User: How does a binder grip a surface made mostly of loops, where greasy side chains lie among acids and exposed backbone? The target is the CRE-CLEC-178 protein from Rhabditida, possibly just one domain of it, and the binder is a nanobody.

Target: MWIPAENVCRSMGGHLASIKDESENLFVHKLRKKSNVWIGLNKLNDTFQVYKWSDGTEADYLNWDSSQPNEPEVDCAYMAFHQEQRGTWFDYGCREMLPQFFVCELPMP

Starting nanobody: QVQLVESGGGLVQAGGSLRLSCAASGFFYDIPIAAWYRQAPGKEREWVAAIYVKGNKIKYADSVKGRFTISRDNAKNTVYLQMNSLKPEDTAVYYCYVESRRQYWGQGTQVTVSA

This is the structural model for those sequences.
């Protein structure tokens, strides 16, 4: 689930991954190779309904899959595994049990 | 470069109608989300309606449900907001919002509803 995953990242001093450009997207995609992963993109508990990163920064770079986003009633997002390493994003329910994996972004020491 | 231009605002009496338009240009990628927001004087900007093109789904804020209709004309690359049964509390600057590879905002169009 997205919320527990974000809480794990926060306990380590960070957040679910925020992705600011295509090279960061590729880097995150390479880290977990054959799995879908939660990323920090969300509009959870937000009456404004604009996607942003869980670290509070604006989402100026977006890499939605060509079929996505397609569900106004879901508020979270995951990065899908792609054989072509595009690592496109899907909107998804924040309380869904899958994906089980996630990527944290930690501050520079 | 992407541009969003809103039009169709103005002064209208309560119970009246207006149709807002948002002409989008310069997009190379699909536009999966188009939406309208509004900001009344002294208040925060609030969401009004959204259309999710990929799922063919539309969502409205409760305050406008049944009175406002969002639609899109693919041939003109234009998003509309049909506003019916207008109330003084609908007075605001209305902003077009589009999501593609980035998040884009228009400059806004004023809607004033007199009693």
């Amino acid at each position: 689930m997205w919320i527990p995953a974000e809480n794990v990242c926060r306990s380590m001093g960070g957040h679910l991954a925020s992705i600011k450009d295509e090279s960061e997207n590729l880097f995150v995609h390479k880290l977990r190779k054959k799995s879908n992963v939660w990323i920090g993109l969300n509009k959870l508990n937000d009456t404004f309904q604009v996607y942003k990163w869980s670290d509070g920064t604006e989402a100026d770079y977006l890499n939605w899959d060509s079929s996505q986003p397609n569900e106004p009633e879901v508020d979270c997002a995951y990065m899908a595994f792609h054989q072509e390493q595009r690592g496109t994003w899907f909107d998804y329910g924040c309380r869904e049990m899958l994906p089980q994996f996630f990527v944290c972004e930690l501050p520079m020491p | 470069q992407v541009q969003l231009v809103e039009s169709g605002g103005g002064l209208v009496q309560a119970g009246g109608s207006l149709r807002l338009s948002c002409a989008a240009s310069g997009f190379f990628y699909d536009i999966p989300i188009a939406a309208w927001y509004r900001q009344a004087p002294g208040k925060e900007r609030e969401w009004v309606a959204a259309i999710y093109v990929k799922g063919n789904k539309i969502k409205y804020a409760d305050s406008v449900k049944g009175r406002f209709t969002i639609s899109r004309d693919n041939a003109k690359n234009t998003v509309y907001l049909q506003m019916n049964s207008l109330k003084p509390e609908d007075t605001a600057v209305y902003y077009c919002y589009v999501e593609s590879r980035r998040q884009y905002w228009g400059q806004g169009t004023q809607v004033t509803v007199s009693a």

Model: It has to cover the greasy parts while giving polar partners to the groups it takes out of water. All structures and effects here are model predictions, untested by experiment. Numbering is sequential along each chain, with no antibody scheme. Each step changes the template, meaning the best nanobody so far.

User: The first step is Asp30 to Phe, Ile33 to Val, Arg101 to Asp and Arg102 to Ser. In CDR1, Asp30 has no steady contact and Ile33 rests on the target's Pro69. In CDR3, Arg101 hydrogen-bonds to the target's Leu62, backbone to backbone, while Arg102 grazes its Asp60 and Leu62. Briefly, the effect on binding?

Model: The changes are predicted to impair it, and no reliable pose emerges. Losing two positive charges near the target's Asp60 may hurt, but no single change can be blamed.

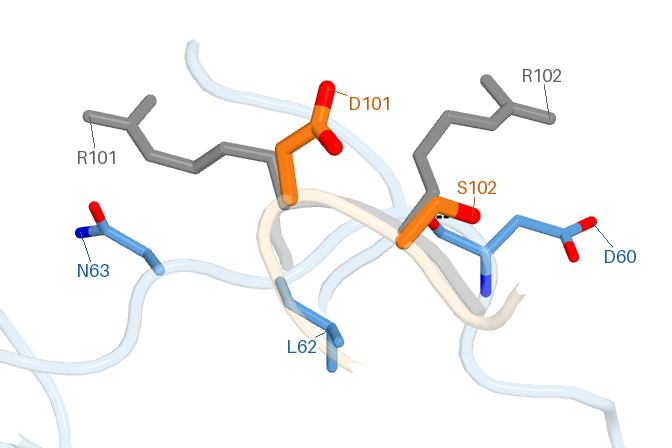
Arg101 to Asp and Arg102 to Ser near the target's Asp60 and Leu62, with old side chains gray, new ones orange and target residues blue. Only one of the repeated predictions is pictured each time, with dashes for its possible hydrogen bonds; a bond that most other predictions lack is treated as absent in the text.

User: Suppose someone swaps in Tyr52 to His, Lys59 to Ser, Ser100 to Thr and Arg102 to Tyr. In CDR2, Tyr52 lies along the target's Pro69 through Pro72, and Lys59 touches its Pro72 and salt-bridges its Glu73. Ser100 brushes the target's Leu62 and Trp64. An upgrade?

Model: No, a predicted downgrade, with the placement uncertain. Serine cannot keep the salt bridge and histidine offers a smaller ring, so either could contribute.

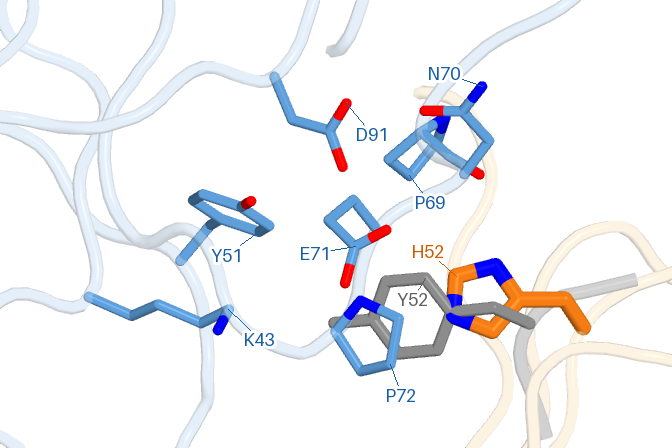
Tyr52 to His, overlaid on the template's pose, beside the target's Pro69 through Pro72.

User: Characterise the outcome of Gly55 to Leu with Arg101 to Trp. Gly55, in CDR2, only skims the target's Asn70, and Arg101 has its backbone bond.

Model: Impaired binding is predicted, without a dependable pose. Tryptophan could in principle keep that bond, so added bulk, lost charge or lost glycine flexibility may be responsible.

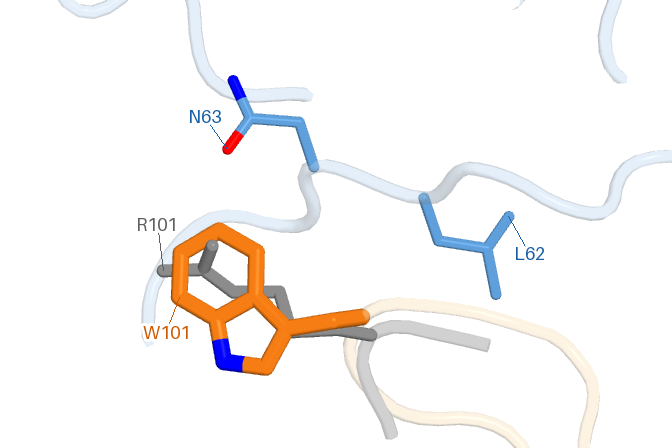
Arg101 to Trp beside the target's Leu62 and Asn63.

User: Does Tyr52 to Leu with Arg101 to Lys impair binding? These residues contact the target's Pro69 loop and Leu62 backbone, respectively.

Model: Yes, in the model, which finds no convincing arrangement. Lysine keeps the charge, so suspicion leans toward the lost ring, since aromatic faces suit prolines. Neither change is isolated, though.

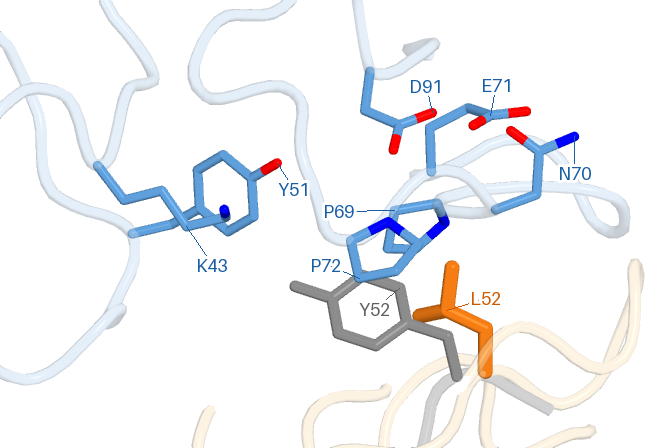
Tyr52 to Leu near the target's Pro69, Glu71 and Pro72.

User: Briefly, Asp30 to Lys alone, at a position with no steady target contact?

Model: It impairs predicted binding and leaves the pose in doubt. The contacts don't explain this; aspartate might help shape CDR1.

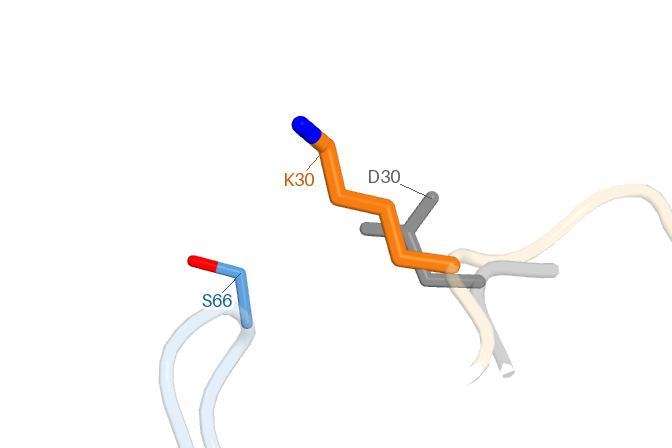
Asp30 to Lys near the target's Ser66.

User: Suppose Asp30 to Ala comes with Arg102 to Tyr. The first has no steady partner, and the second just reaches the target's Asp60 and Leu62. Is that an upgrade?

Model: No, a computed downgrade, again with no trustworthy pose. All three replacements of Asp30 appear in poorer designs, hinting at an indirect role, although only lysine is tried alone.

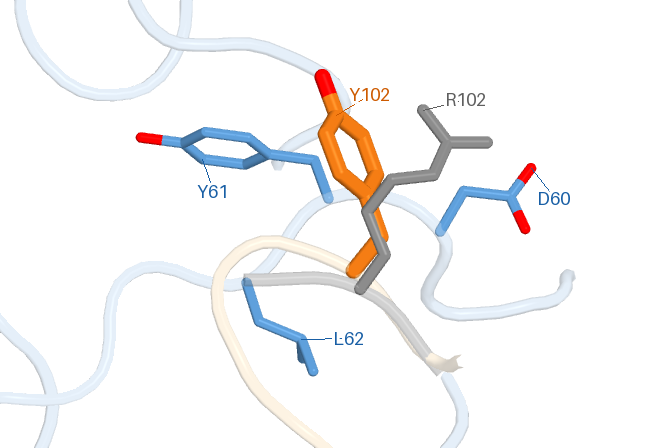
Arg102 to Tyr beside the target's Asp60, Tyr61 and Leu62.

User: Characterise Pro32 to His. This CDR1 proline sits against the target's Pro69.

Model: Improved binding is predicted, and this becomes the template. His32 keeps that contact, adds the target's Trp64 and hydrogen-bonds to its Gln68 backbone. A ring that can both pack and donate a hydrogen bond probably suits this mixed patch. The binder's Lys54 also shifts from the target's Asn70 toward Ser66, and Lys57 packs less against the target's Glu71.

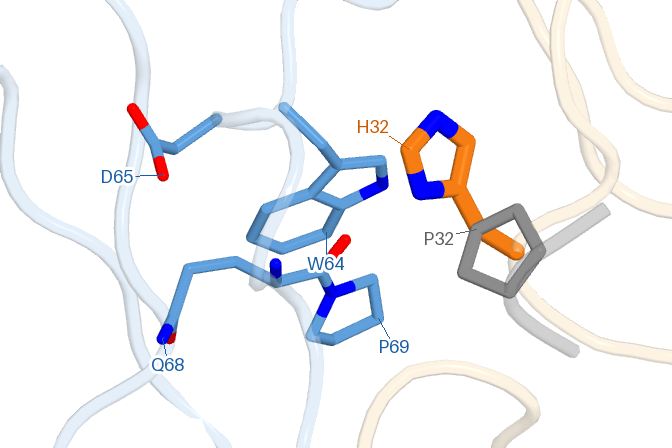
Pro32 to His among the target's Trp64, Gln68 and Pro69.

User: Does Arg102 to Lys with Gln103 to Asn impair binding? Arg102 is peripheral, while Gln103 hydrogen-bonds to the backbone of the target's Tyr51.

Model: Yes, predicted binding is impaired. Lys102 stays peripheral, Asn103 bonds to the target's Ala59 backbone instead, and the binder's Trp105 loses the target's Val50. The shorter amide may be unable to reach its old partner.

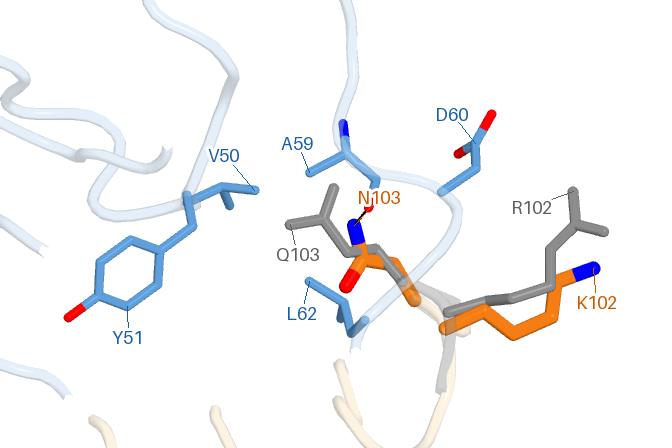
Gln103 to Asn and Arg102 to Lys near the target's Tyr51, Ala59 and Asp60.

User: Briefly, Tyr52 to Leu with Ser100 to Tyr? Tyr52 covers the target's Pro69 loop, and Ser100 hardly meets its Leu62 and Trp64.

Model: They greatly impair predicted binding, and no clear pose remains. One ring leaves a broad contact while another enters where there may be little room; either could be costly.

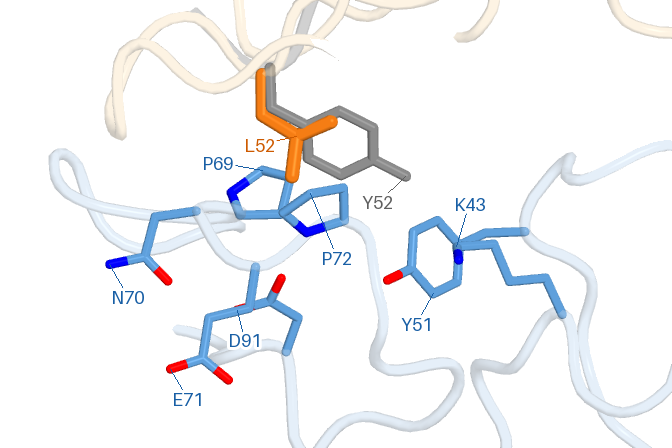
Tyr52 to Leu beside the target's Pro69, Asn70 and Pro72.

User: Suppose someone combines Tyr52 to Leu, Lys54 to Gly, Gly55 to Leu and Arg102 to Phe. Besides Tyr52's loop contact, Lys54 lies against the target's Ser66 through Gln68, Gly55 skims its Pro69 and Asn70, and Arg102 grazes its Asp60 and Leu62. An upgrade?

Model: No, a large predicted downgrade, with no settled placement. Leu52 recurs in poorer designs, but three CDR2 changes together could also reshape the loop.

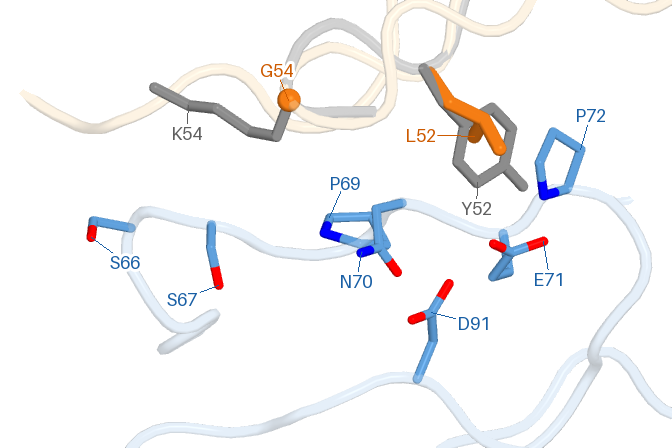
Tyr52 to Leu and Lys54 to Gly, overlaid on the template's pose, near the target's Ser66, Ser67 and Pro69.

User: Characterise Lys59 to Arg with Arg101 to Leu. The old residues pair with the target's Glu73 and Leu62 backbone, respectively.

Model: Severely impaired binding is predicted, and the pose is unreliable. Arginine keeps the charge and leucine the backbone, so the contacts offer no simple explanation. Side-chain shape, or the charge at 101, may matter.

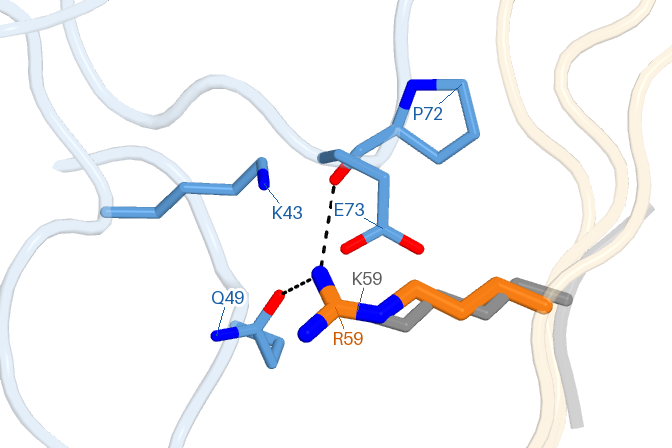
Lys59 to Arg near the target's Lys43, Gln49 and Glu73.

User: Does Arg102 to Lys alone impair binding, given its faint contact with the target's Asp60 and Leu62?

Model: No, predicted binding is left about intact, and the template stays. Lysine makes the same glancing contacts with the same charge. This points to Gln103 to Asn as the liability in the earlier pair, at least on this template.

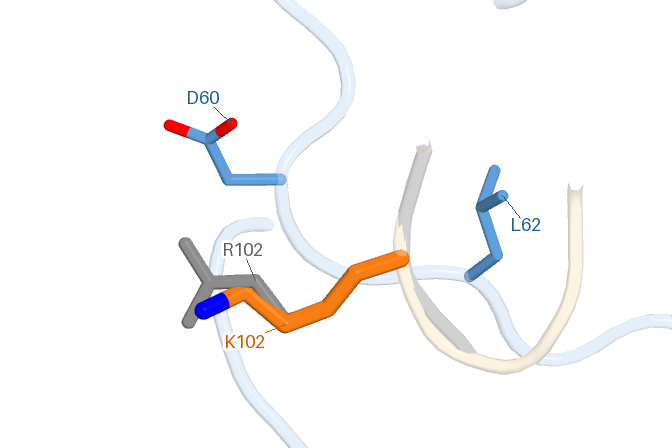
Arg102 to Lys beside the target's Asp60 and Leu62.

User: Briefly, His32 to Gln, Tyr52 to Arg, Lys59 to Arg and Arg101 to Ser? Between them, the old residues hold the target's Trp64, Gln68 through Glu73, and Leu62 backbone.

Model: They sharply impair binding in the model, which cannot place the nanobody with confidence. Removing both rings around the target's Pro69 is a plausible cause, but four contact positions change at once.

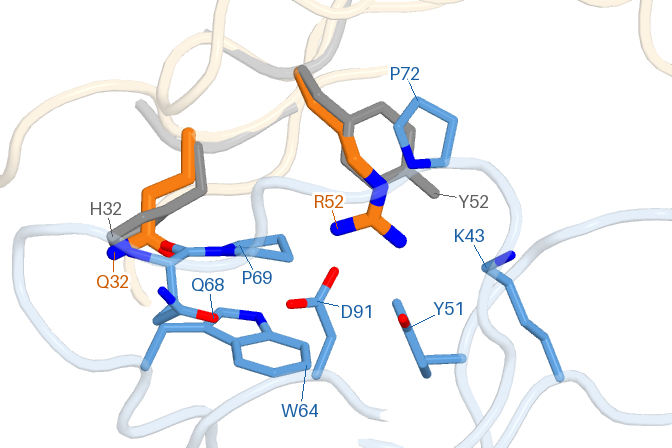
Tyr52 to Arg and His32 to Gln, overlaid on the template's pose, near the target's Trp64, Pro69 and Pro72.

User: Suppose it is His32 to Tyr, Tyr52 to Asn, Arg101 to Leu and Arg102 to Ile. The first two flank the target's Pro69, and the arginines lie by its Leu62. Would that be an upgrade?

Model: No, a steep predicted downgrade, without a credible pose. Tyrosine may not reproduce histidine's hydrogen bond, asparagine covers less surface, and two charges disappear. Their effects cannot be separated.

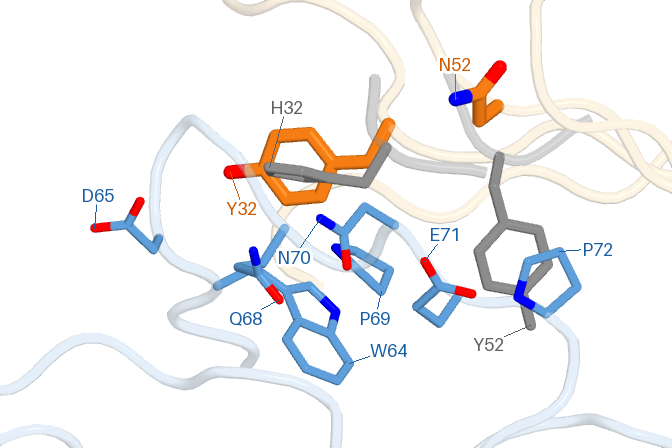
His32 to Tyr and Tyr52 to Asn, overlaid on the template's pose, near the target's Trp64, Gln68 and Pro69.

User: Characterise Tyr52 to Lys, Glu99 to Asn, Ser100 to Glu and Arg101 to Phe. Tyr52 lines the target's Pro69 loop. Glu99 touches the target's Leu62 and hydrogen-bonds to its Trp64, with Ser100 grazing both and Arg101 bonded to the Leu62 backbone.

Model: Much weaker binding is predicted, with the pose unresolved. Lysine could complement the target's nearby acids, but it lacks a flat face for the prolines. The rewritten CDR3 could equally be responsible.

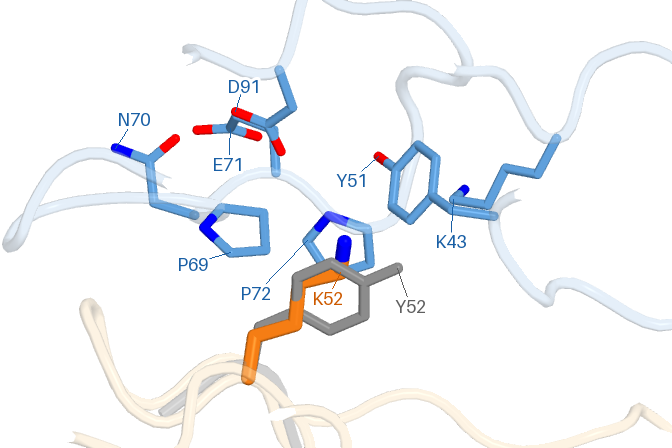
Tyr52 to Lys near the target's Pro69, Glu71 and Pro72.

User: Does Lys54 to Gly with Glu99 to Val impair binding? Lys54 contacts the target's Ser66 through Gln68, and Glu99 its Leu62 and Trp64.

Model: No, it improves predicted binding, and both changes enter the template. Each new residue makes only light contact. The binder's His32 gains the target's Ser66 and Gln103 adds a bond to its Ala59 backbone, while Trp105 loses the target's Val50. Perhaps removing an acid beside greasy residues, or trimming a flexible lysine, lets the loops settle closer.

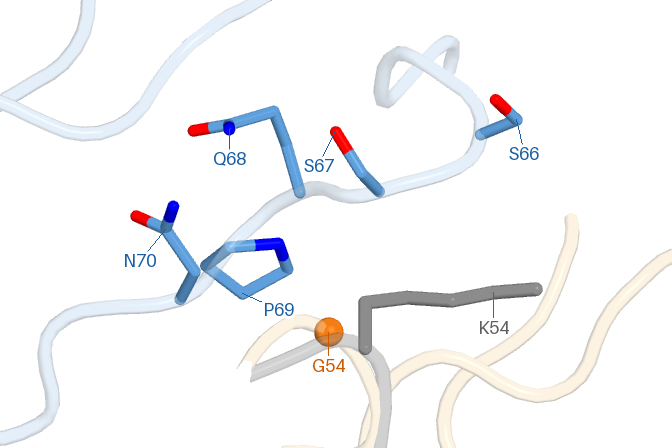
Lys54 to Gly beside the target's Ser66, Ser67 and Gln68.

User: Briefly, Ile58 to Thr with Gln103 to Asn? Ile58, in CDR2, has no steady contact. Gln103 now bonds to the backbone of the target's Tyr51 and Ala59 and touches its Leu62.

Model: They improve predicted binding, and both are kept. Thr58 brushes the target's Pro72, and Asn103 retains only the Ala59 bond. The binder's Trp47 gains the target's Phe48, and Lys57 packs against its Glu71 again. Since Asn103 looks unfavorable earlier, either Thr58 outweighs it or the altered template accommodates it better.

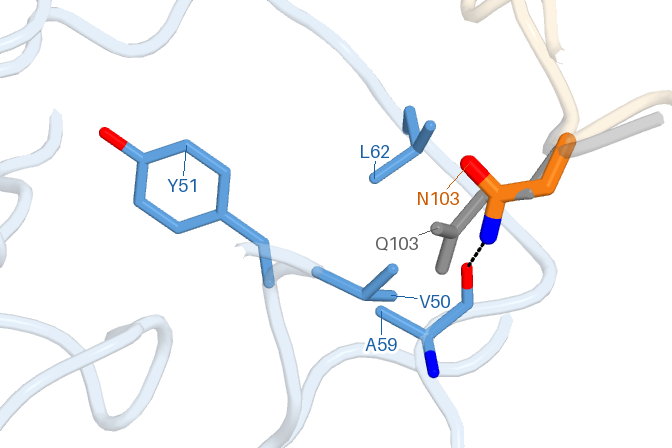
Gln103 to Asn near the target's Tyr51, Ala59 and Leu62.

User: Suppose someone makes Tyr29 to Gly, Ala34 to Met, Tyr97 to Phe and Arg102 to Lys. The two CDR1 residues have no steady contact, Tyr97 rests on the target's Val50, and Arg102 remains peripheral. An upgrade?

Model: Yes, a predicted upgrade, and all four carry forward. Phe97 stays on Val50, where a ring without a hydroxyl may fit better. Gly29 and Met34 make no steady contact but could adjust CDR1, as Asp30 now touches the target's Ser66. Lys102 stays marginal and Asn103 loses its bond. No one change earns the credit.

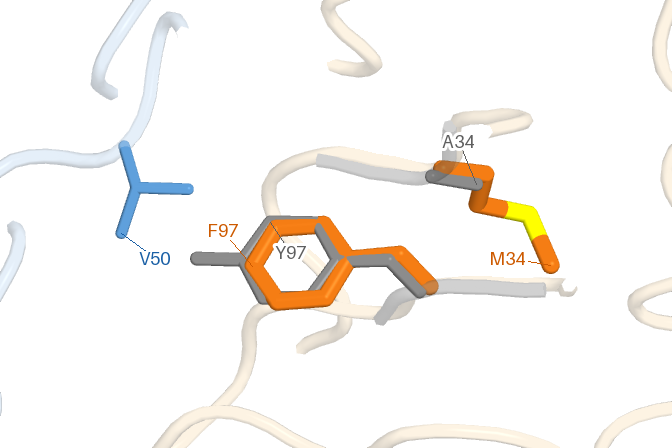
Tyr97 to Phe and Ala34 to Met, with the target's Val50.

User: Which design is best overall?

Model: The one from that step, with a confidently modelled interface and far better predicted binding than the start.

Final nanobody: QVQLVESGGGLVQAGGSLRLSCAASGFFGDIHIMAWYRQAPGKEREWVAAIYVGGNKTKYADSVKGRFTISRDNAKNTVYLQMNSLKPEDTAVYYCFVVSRKNYWGQGTQVTVSA

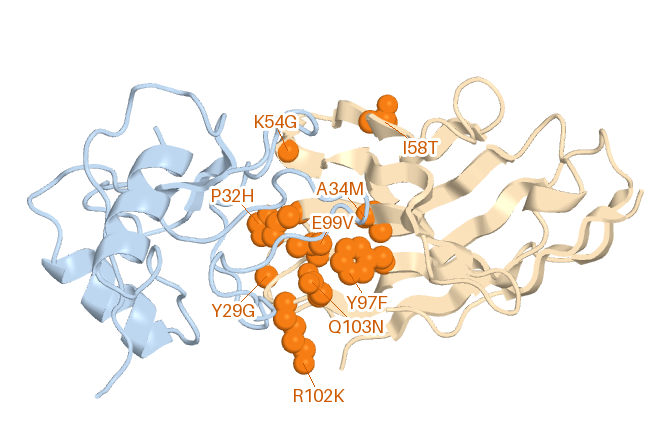
The final complex, with the target pale blue, the binder pale orange and side chains that differ from the start as orange spheres.

User: What does this target want from a binder?

Model: The predictions favor rings around the target's Pro69 loop. The binder's His32, the only gain isolated to one change, packs there and bonds to the backbone. Ile33 adds nonpolar contact, and Tyr52 spans both prolines. They also favor Lys57 and Lys59 opposite the target's Glu71 and Glu73, although Lys59 comes close to the target's like-charged Lys43.

The target's Phe48 and Val50 are covered by the binder's Phe97 and framework residues Tyr37, Arg45, Trp47 and Trp105, a largely aromatic surface. Only position 97 is varied there. The binder's Arg101 supplies a backbone bond to the target's Leu62, while arginine or lysine serves at 102, and smaller uncharged residues are accommodated at 54 and 99.

The predictions argue against lysine at the binder's position 30, and against replacing Tyr52, Lys59 or Arg101, though those three are only ever changed alongside other residues.